# Mutating a minibinder against UPF0102 protein EV699_11669

The target was EV699_11669, a UPF0102 family protein from Pseudomonadota. The binding site lay along one of its helices and in nearby loops.

Target sequence: MAARKPPGHNDPGAENLSPAQRRGRVGEDQALHYLEGQGLRLVARNVRYPVGELDIVMLDGDCLVFVEVRRRRDAGFGSPAESVTRSKQQRLIRAAQYYLVQHPHRAGCRFDVIAITPGPCEARLEWIRDAFSA

Starting minibinder, 72 residues: RSLVEEQMEKIKIDDPRKKLILLELVIEQLVDDAKEDIEKAEEAGKEGKARESKEKLAEYEEVLAEIRKELQ

The binder laid its second helix against the target's S87 to V101 stretch and reached V51 in a target loop. All structures and binding outcomes here came from computation, and none was measured. Each mutant was made from the best design so far, called the baseline, and compared with it.

## 1. Position 22

The first mutation was L to F at position 22, where leucine rested against the target's Y98 and V101. Predicted binding was far weaker, and the starting design was kept. No reliable complex emerged, perhaps because the rigid ring needed more room than this spot offered.

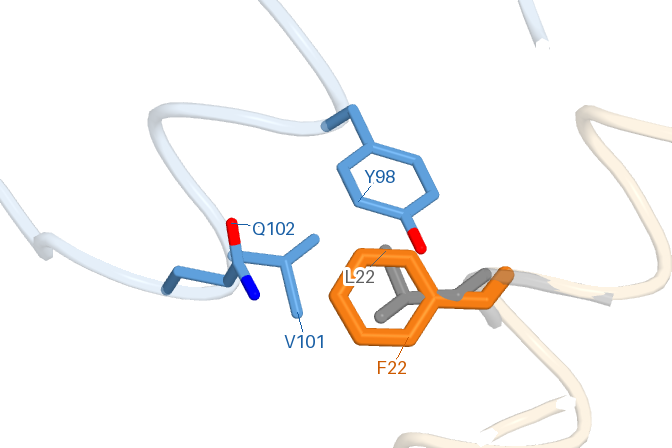
L to F at position 22 beside target Y98, V101 and Q102, with the old side chain gray, the new one orange and target residues blue. Throughout, dashed lines are the polar contacts of just the one model drawn; a bond that most other predictions lack is treated as absent in the text.

## 2. Positions 24 and 67

This mutant combined E to R at position 24 in the second helix with I to V at position 67 in the third. Neither original residue touched the target consistently. Computed binding went up, and both mutations entered the baseline.

The new side chains also stayed off the target, but binder L25 and Q29 now packed against target R94. The benefit was probably indirect and could not be assigned to either mutation.

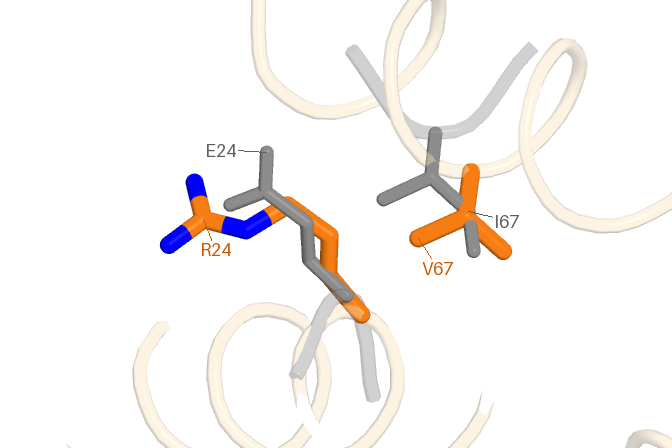
E to R at position 24 and I to V at position 67, with no target residue near enough to draw.

## 3. Positions 33 and 36

Next came D to P at position 33 and E to Y at position 36. The aspartate had formed a salt bridge with target R91, and the glutamate a hydrogen bond with target S87. Computed binding fell sharply, and the pair was dropped. The binder could not be placed reliably. Proline lacks the backbone NH that a helix uses for hydrogen bonding, so distortion may have compounded the loss of the acidic groups.

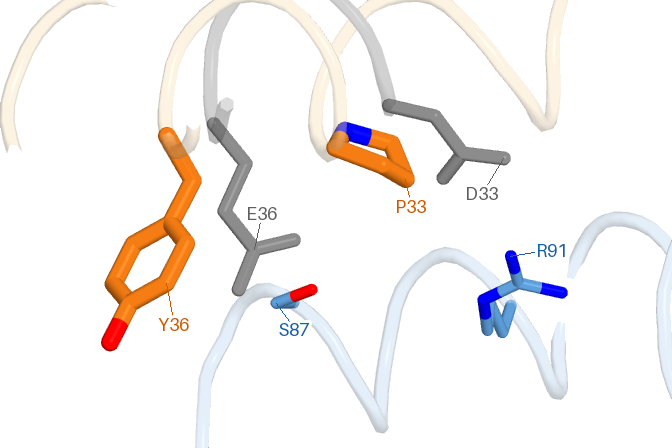
D to P at position 33 and E to Y at position 36, overlaid on the baseline pose near target S87 and R91.

## 4. Positions 1, 12, 30 and 45

Three mutations fell in loops: R to M at position 1, K to P at position 12 and G to E at position 45. A fourth, L to F at position 30, lay in the second helix. None of the old residues had a lasting target contact. Predicted binding was much weaker, so the baseline stood. No dependable pose was found, and the contacts did not explain the loss.

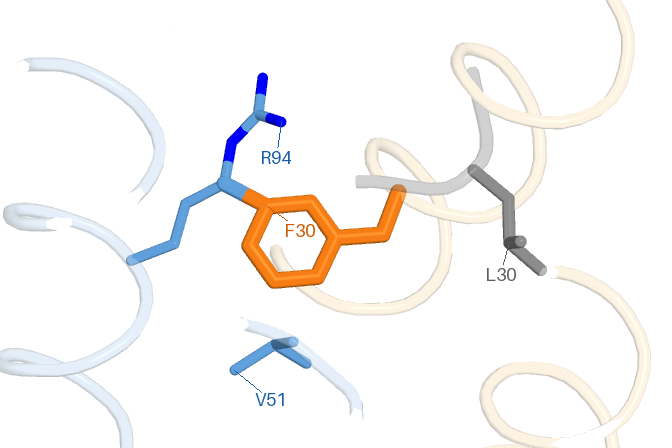
L to F at position 30, with target V51 and R94.

## 5. Position 32

The mutation D to E at position 32 lengthened a side chain that formed a salt bridge with target R94. Computed binding dropped steeply, and aspartate was retained. Glutamate only grazed the arginine despite carrying the same charge, which suggested that the bridge depended on exactly where the carboxylate sat.

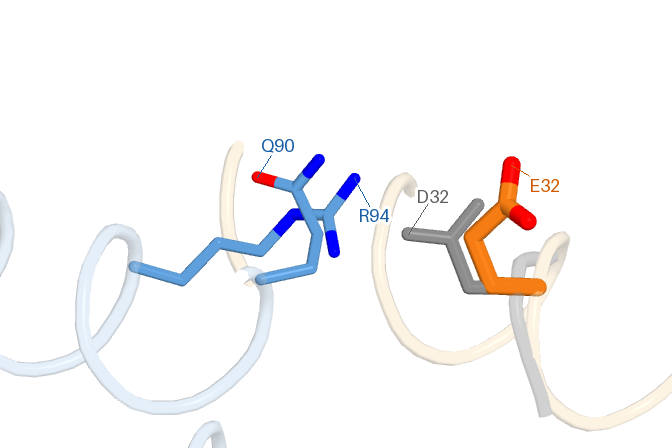
D to E at position 32, with target Q90 and R94.

## 6. Positions 18 and 29

Here K to E at position 18 accompanied Q to E at position 29. The lysine had leaned on target V101, while the glutamine lay against target V51, R91 and R94, hydrogen bonding to the last. Predicted binding was far weaker, with no trustworthy pose, and neither was kept. Extra negative charge might seem suited to arginines, but partly burying a carboxylate beside valine may have cost more than it returned.

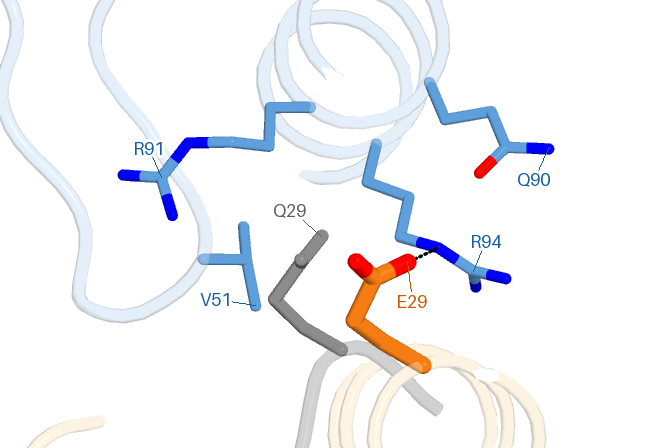
Q to E at position 29, among target V51, Q90, R91 and R94.

## 7. Positions 11, 22, 29 and 32

This mutant carried I to T at position 11, L to P at position 22, Q to W at position 29 and D to S at position 32. The loop isoleucine had only brushed target Y98. The leucine had met target Y98 and V101, and the glutamine and aspartate had both bonded to target R94.

Computed binding went far down, and the mutant was discarded. Its placement was uncertain, plausibly because proline disturbed the helix while the target arginine lost polar partners.

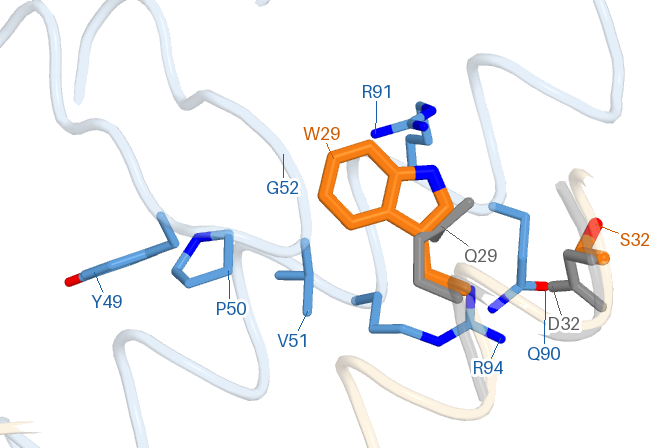
Q to W at position 29 and D to S at position 32, overlaid on the baseline pose near target V51, Q90, R91 and R94.

## 8. Position 30

The mutation L to M at position 30 altered a second-helix residue with no regular target contact. Predicted binding was stronger, and methionine was carried forward. It made no regular contact either, so the interface offered no explanation. Its flexible chain may have fitted better within the binder.

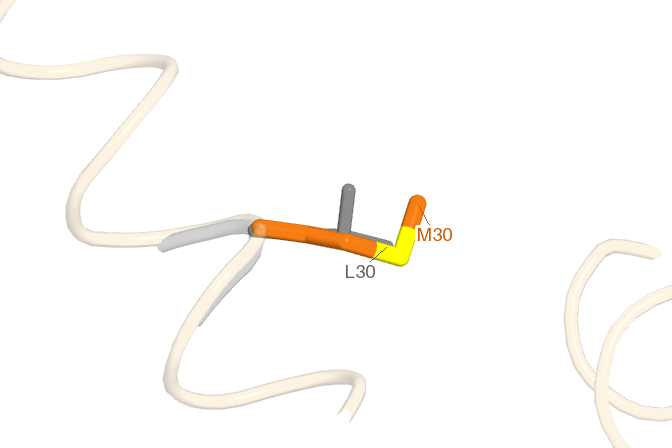
L to M at position 30, with no target residue in drawing range.

## 9. Position 20

Earlier in that helix, L to E at position 20 placed a charge where leucine had not engaged the target. Computed binding was about the same, and the baseline did not change. Glutamate likewise found no steady partner, consistent with a tolerant position outside the interface.

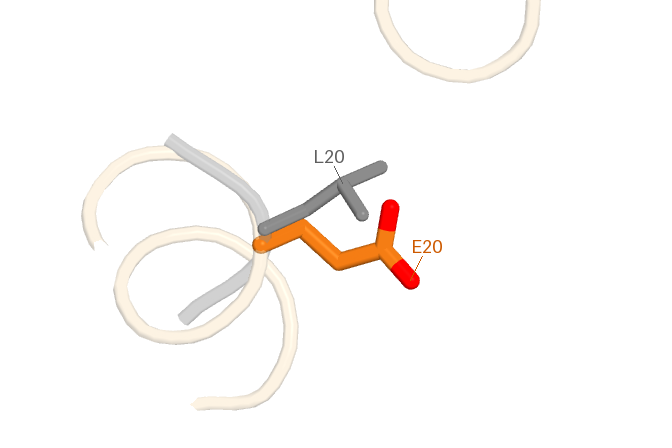
L to E at position 20, with no target residue close enough to show.

## 10. Position 66

In the third helix, E to S at position 66 shortened a residue with no persistent target contact. Predicted binding held roughly level, and the mutation was not adopted. Serine also stayed clear of the target, which probably explained the lack of effect.

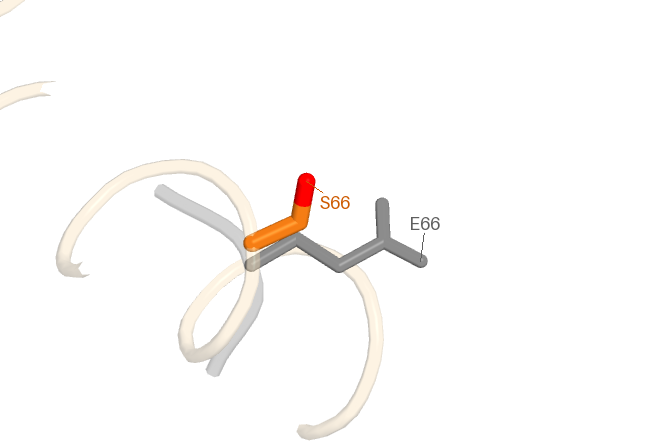
E to S at position 66, with the target too distant to draw.

## 11. Positions 18, 21, 22 and 25

The mutations were K to F at position 18, I to K at position 21, L to Q at position 22 and L to V at position 25. Together the old residues had covered target Q97, Y98 and V101, although the isoleucine only skimmed V101. Predicted binding weakened greatly, and all four were rejected. No convincing complex formed, possibly because the new lysine and glutamine faced a largely nonpolar patch.

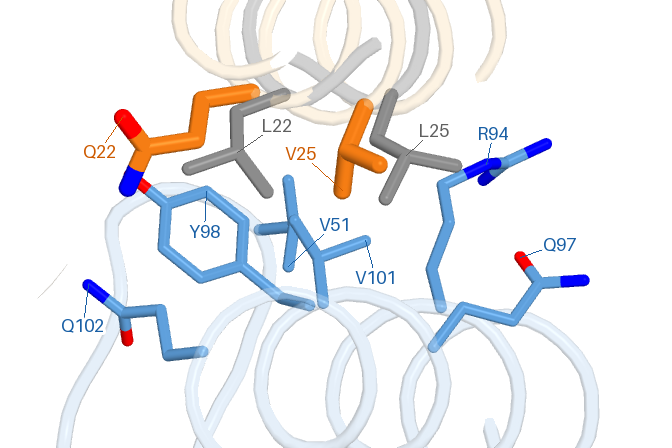
L to V at position 25 and L to Q at position 22, overlaid on the baseline pose near target Q97, Y98 and V101.

## 12. Positions 25 and 33

This mutant paired L to M at position 25 with D to N at position 33. The leucine had sat against target Q97 and Y98, and the aspartate had formed a salt bridge with target R91. Computed binding fell a long way, leaving the baseline in place.

Methionine kept leucine's partners, but neutral asparagine made only a hydrogen bond to R91, and binder E28 stopped packing against target R94. A looser hold on the arginines was a plausible cause, though neither mutation was tested alone.

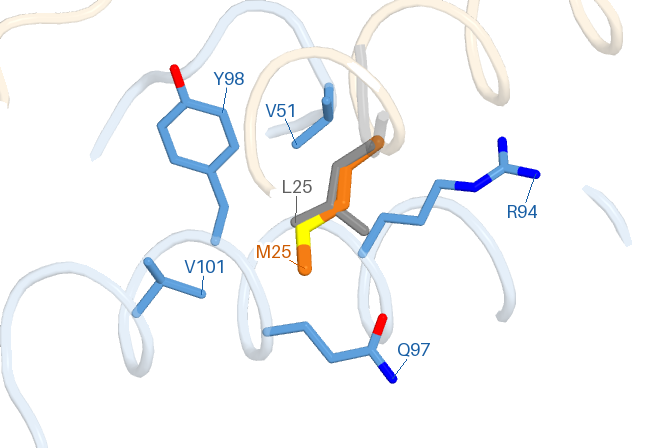
L to M at position 25, with target R94, Q97, Y98 and V101.

## 13. Positions 20, 22, 26 and 41

The second helix received L to E at position 20, L to A at position 22, V to I at position 26 and A to G at position 41. Binder L22 had touched target Y98 and V101, and binder V26 had touched target V51. The others had no stable contacts. Predicted binding was stronger, and all four joined the baseline.

Alanine kept contact with Y98 but not V101, while isoleucine spanned target P50, V51 and Y98. The binder's loop residue I13 also settled against target Y98 and Q102. Binder E20 and G41 stayed off the target. Shrinking one side chain while enlarging its neighbour a turn away may have given a closer fit. Only the mutation at position 20 had been tried alone, with little effect.

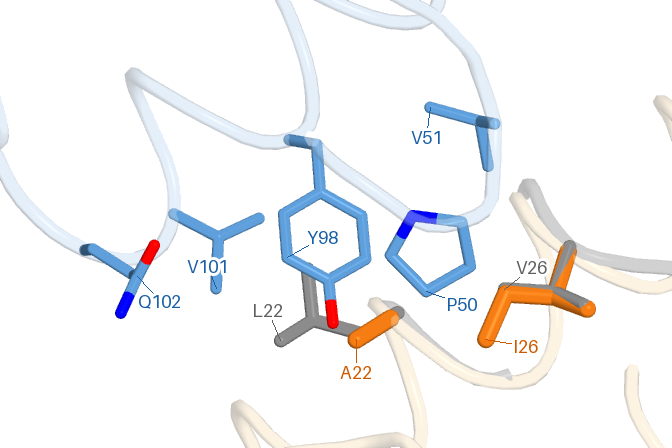
V to I at position 26 and L to A at position 22, with target P50, V51, Y98, V101 and Q102.

## 14. Positions 11, 26, 29 and 36

Next were I to V at position 11, I to L at position 26, Q to Y at position 29 and E to Y at position 36. Binder I11 had grazed target Y98, and binder I26 had covered target P50, V51 and Y98. The glutamine and glutamate had hydrogen bonded to target R94 and S87, respectively.

Computed binding plunged, and the set was abandoned. No pose was credible. Tyrosine at position 29 may have crowded the centre of the interface, although any of the others could have contributed.

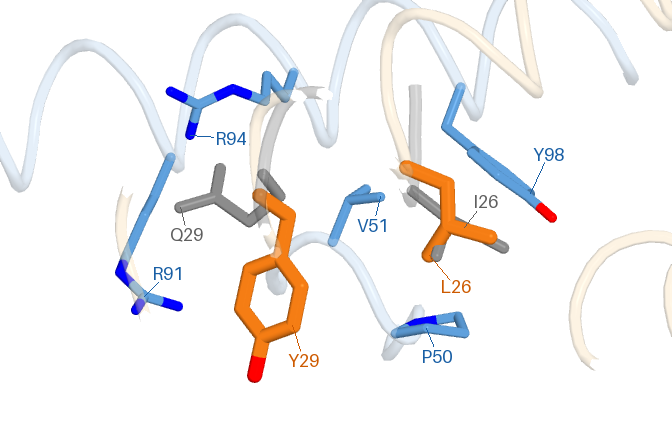
Q to Y at position 29 and I to L at position 26, with target P50, V51, R91, R94 and Y98.

## 15. Positions 18 and 28

Here K to F at position 18 came with E to S at position 28. The lysine had rested on target V101, and the glutamate had lain along target R94 in a salt bridge. Predicted binding was much weaker, and the baseline remained.

The binder took a different pose, with phenylalanine against target I93, A96, L100, C109 and F111, and serine against target R86. Losing a charged anchor while gaining a hydrophobic ring may have drawn it into a poorer arrangement.

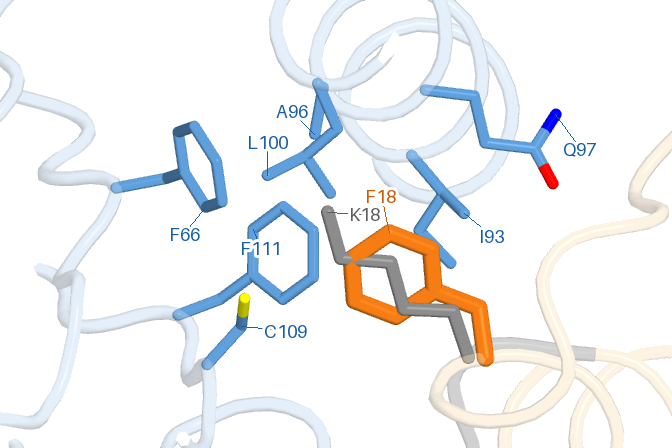
K to F at position 18, with the old binder overlaid on the new pose near target I93, A96, L100, C109 and F111.

## 16. Positions 13, 21, 25 and 36

This mutant had I to L at position 13, I to M at position 21, L to A at position 25 and E to V at position 36. The first three old residues had together covered target R94, Q97, Y98, V101 and Q102, and the glutamate had hydrogen bonded to target S87. Computed binding went down heavily, and none was retained. The pose was unresolved, perhaps partly because alanine left a gap where leucine had been.

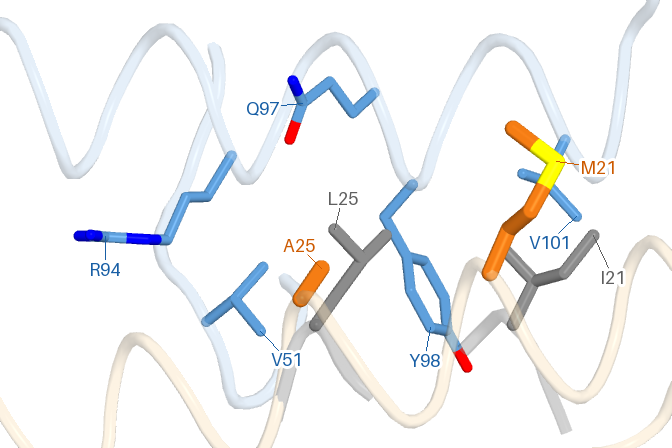
L to A at position 25 and I to M at position 21, with target R94, Q97, Y98 and V101.

## 17. Position 25

The single mutation L to Q at position 25 replaced a side chain nestled among target R94, Q97 and Y98. Predicted binding was far weaker, so leucine stayed. No reliable pose remained. Glutamine is similar in size but polar, which suggested that this position needed a hydrophobic surface.

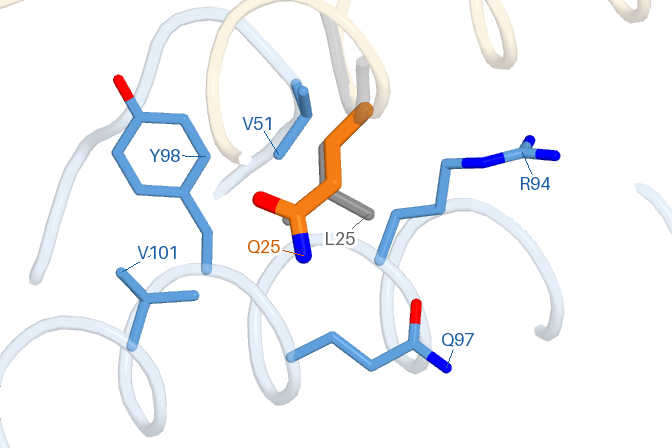
L to Q at position 25, with target V51, R94, Q97, Y98 and V101.

## 18. Positions 10 and 33

This mutant combined K to Y at position 10 with D to Y at position 33. The first-helix lysine had lightly touched target P50 and Y98, and the aspartate had paired with target R91. Computed binding went down, and both were set aside.

Binder Y10 met target M1, A2 and P50, and binder Y33 met target R4 and R91. Binder E36 and D37 gained salt bridges to target R91 and R4, respectively, while binder K40 came near the like-charged R4. The new contacts apparently did not make up for that repulsion and the lost aspartate.

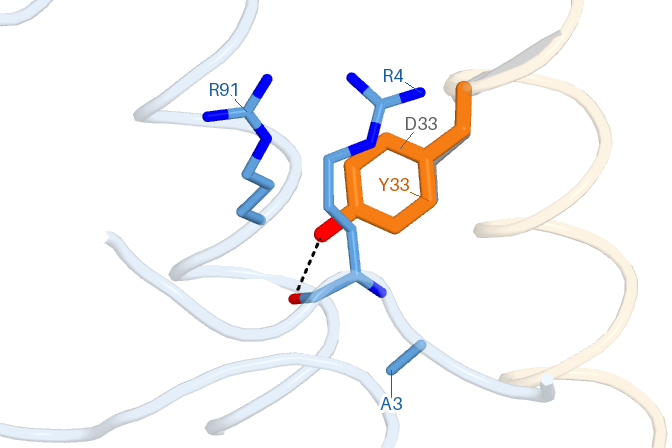
D to Y at position 33, with the old binder overlaid on the new pose near target A3, R4 and R91.

## 19. Positions 32 and 36

The mutations D to N at position 32 and E to L at position 36 replaced a salt-bridge partner of target R94 and a hydrogen-bond partner of target S87. Predicted binding was weaker, and the baseline was kept. Asparagine only brushed target Q90 and R94, while leucine lay against S87. Losing those polar bonds probably accounted for the decline.

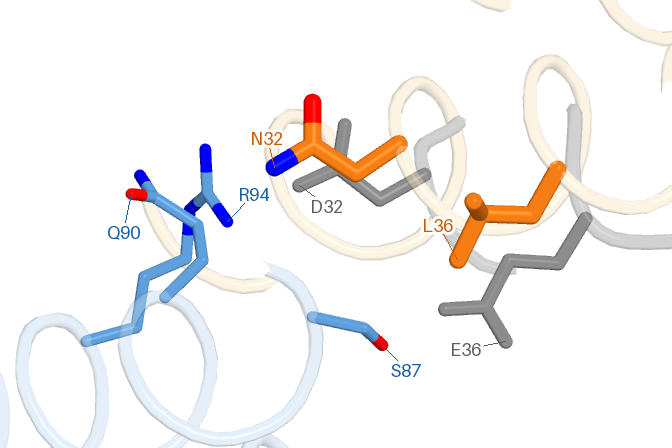
D to N at position 32 and E to L at position 36, with target S87, Q90 and R94.

## The resulting design

Mutant 13 was the best overall, with a confidently modelled interface and far stronger predicted binding than the start. It carried E20, A22, R24, I26, M30, G41 and V67, accumulated from mutants 2, 8 and 13.

Final sequence: RSLVEEQMEKIKIDDPRKKEIALRLIIEQMVDDAKEDIEKGEEAGKEGKARESKEKLAEYEEVLAEVRKELQ

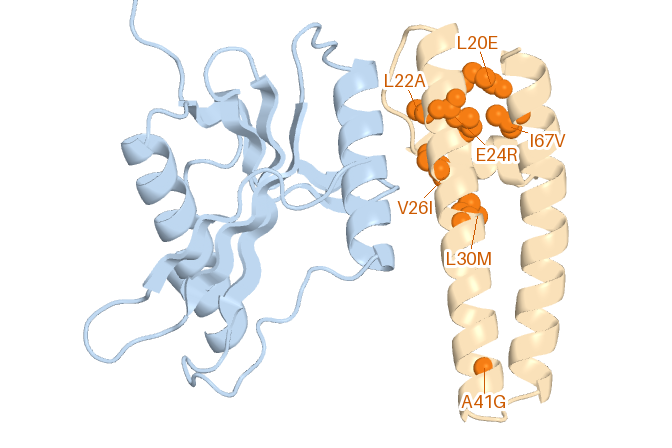
The final complex, with the target pale blue, the binder pale orange and side chains that differ from the start as orange spheres.

## What this target wants from a binder

The predictions favored an unbroken helix with a hydrophobic stretch followed by an acidic one. Around target Y98, they favored leucine at binder position 25 and a small alanine at 22 combined with isoleucine at 26, which also reached target P50 and V51. Binder I13, K18 and I21 completed the cover over target Y98, V101 and Q102.

At the polar end, they favored neutral glutamine at 29, glutamate at 28 and a short aspartate at 32 around target R94. Aspartate at 33 served target R91, and glutamate at 36 served target S87.

The clearest things to avoid, each predicted to be very costly alone, were phenylalanine at 22, glutamine at 25 and glutamate at 32. Combined mutants also argued, less directly, against prolines in the binding helix, aromatic rings at 29 and removing the acids that faced the target's arginines.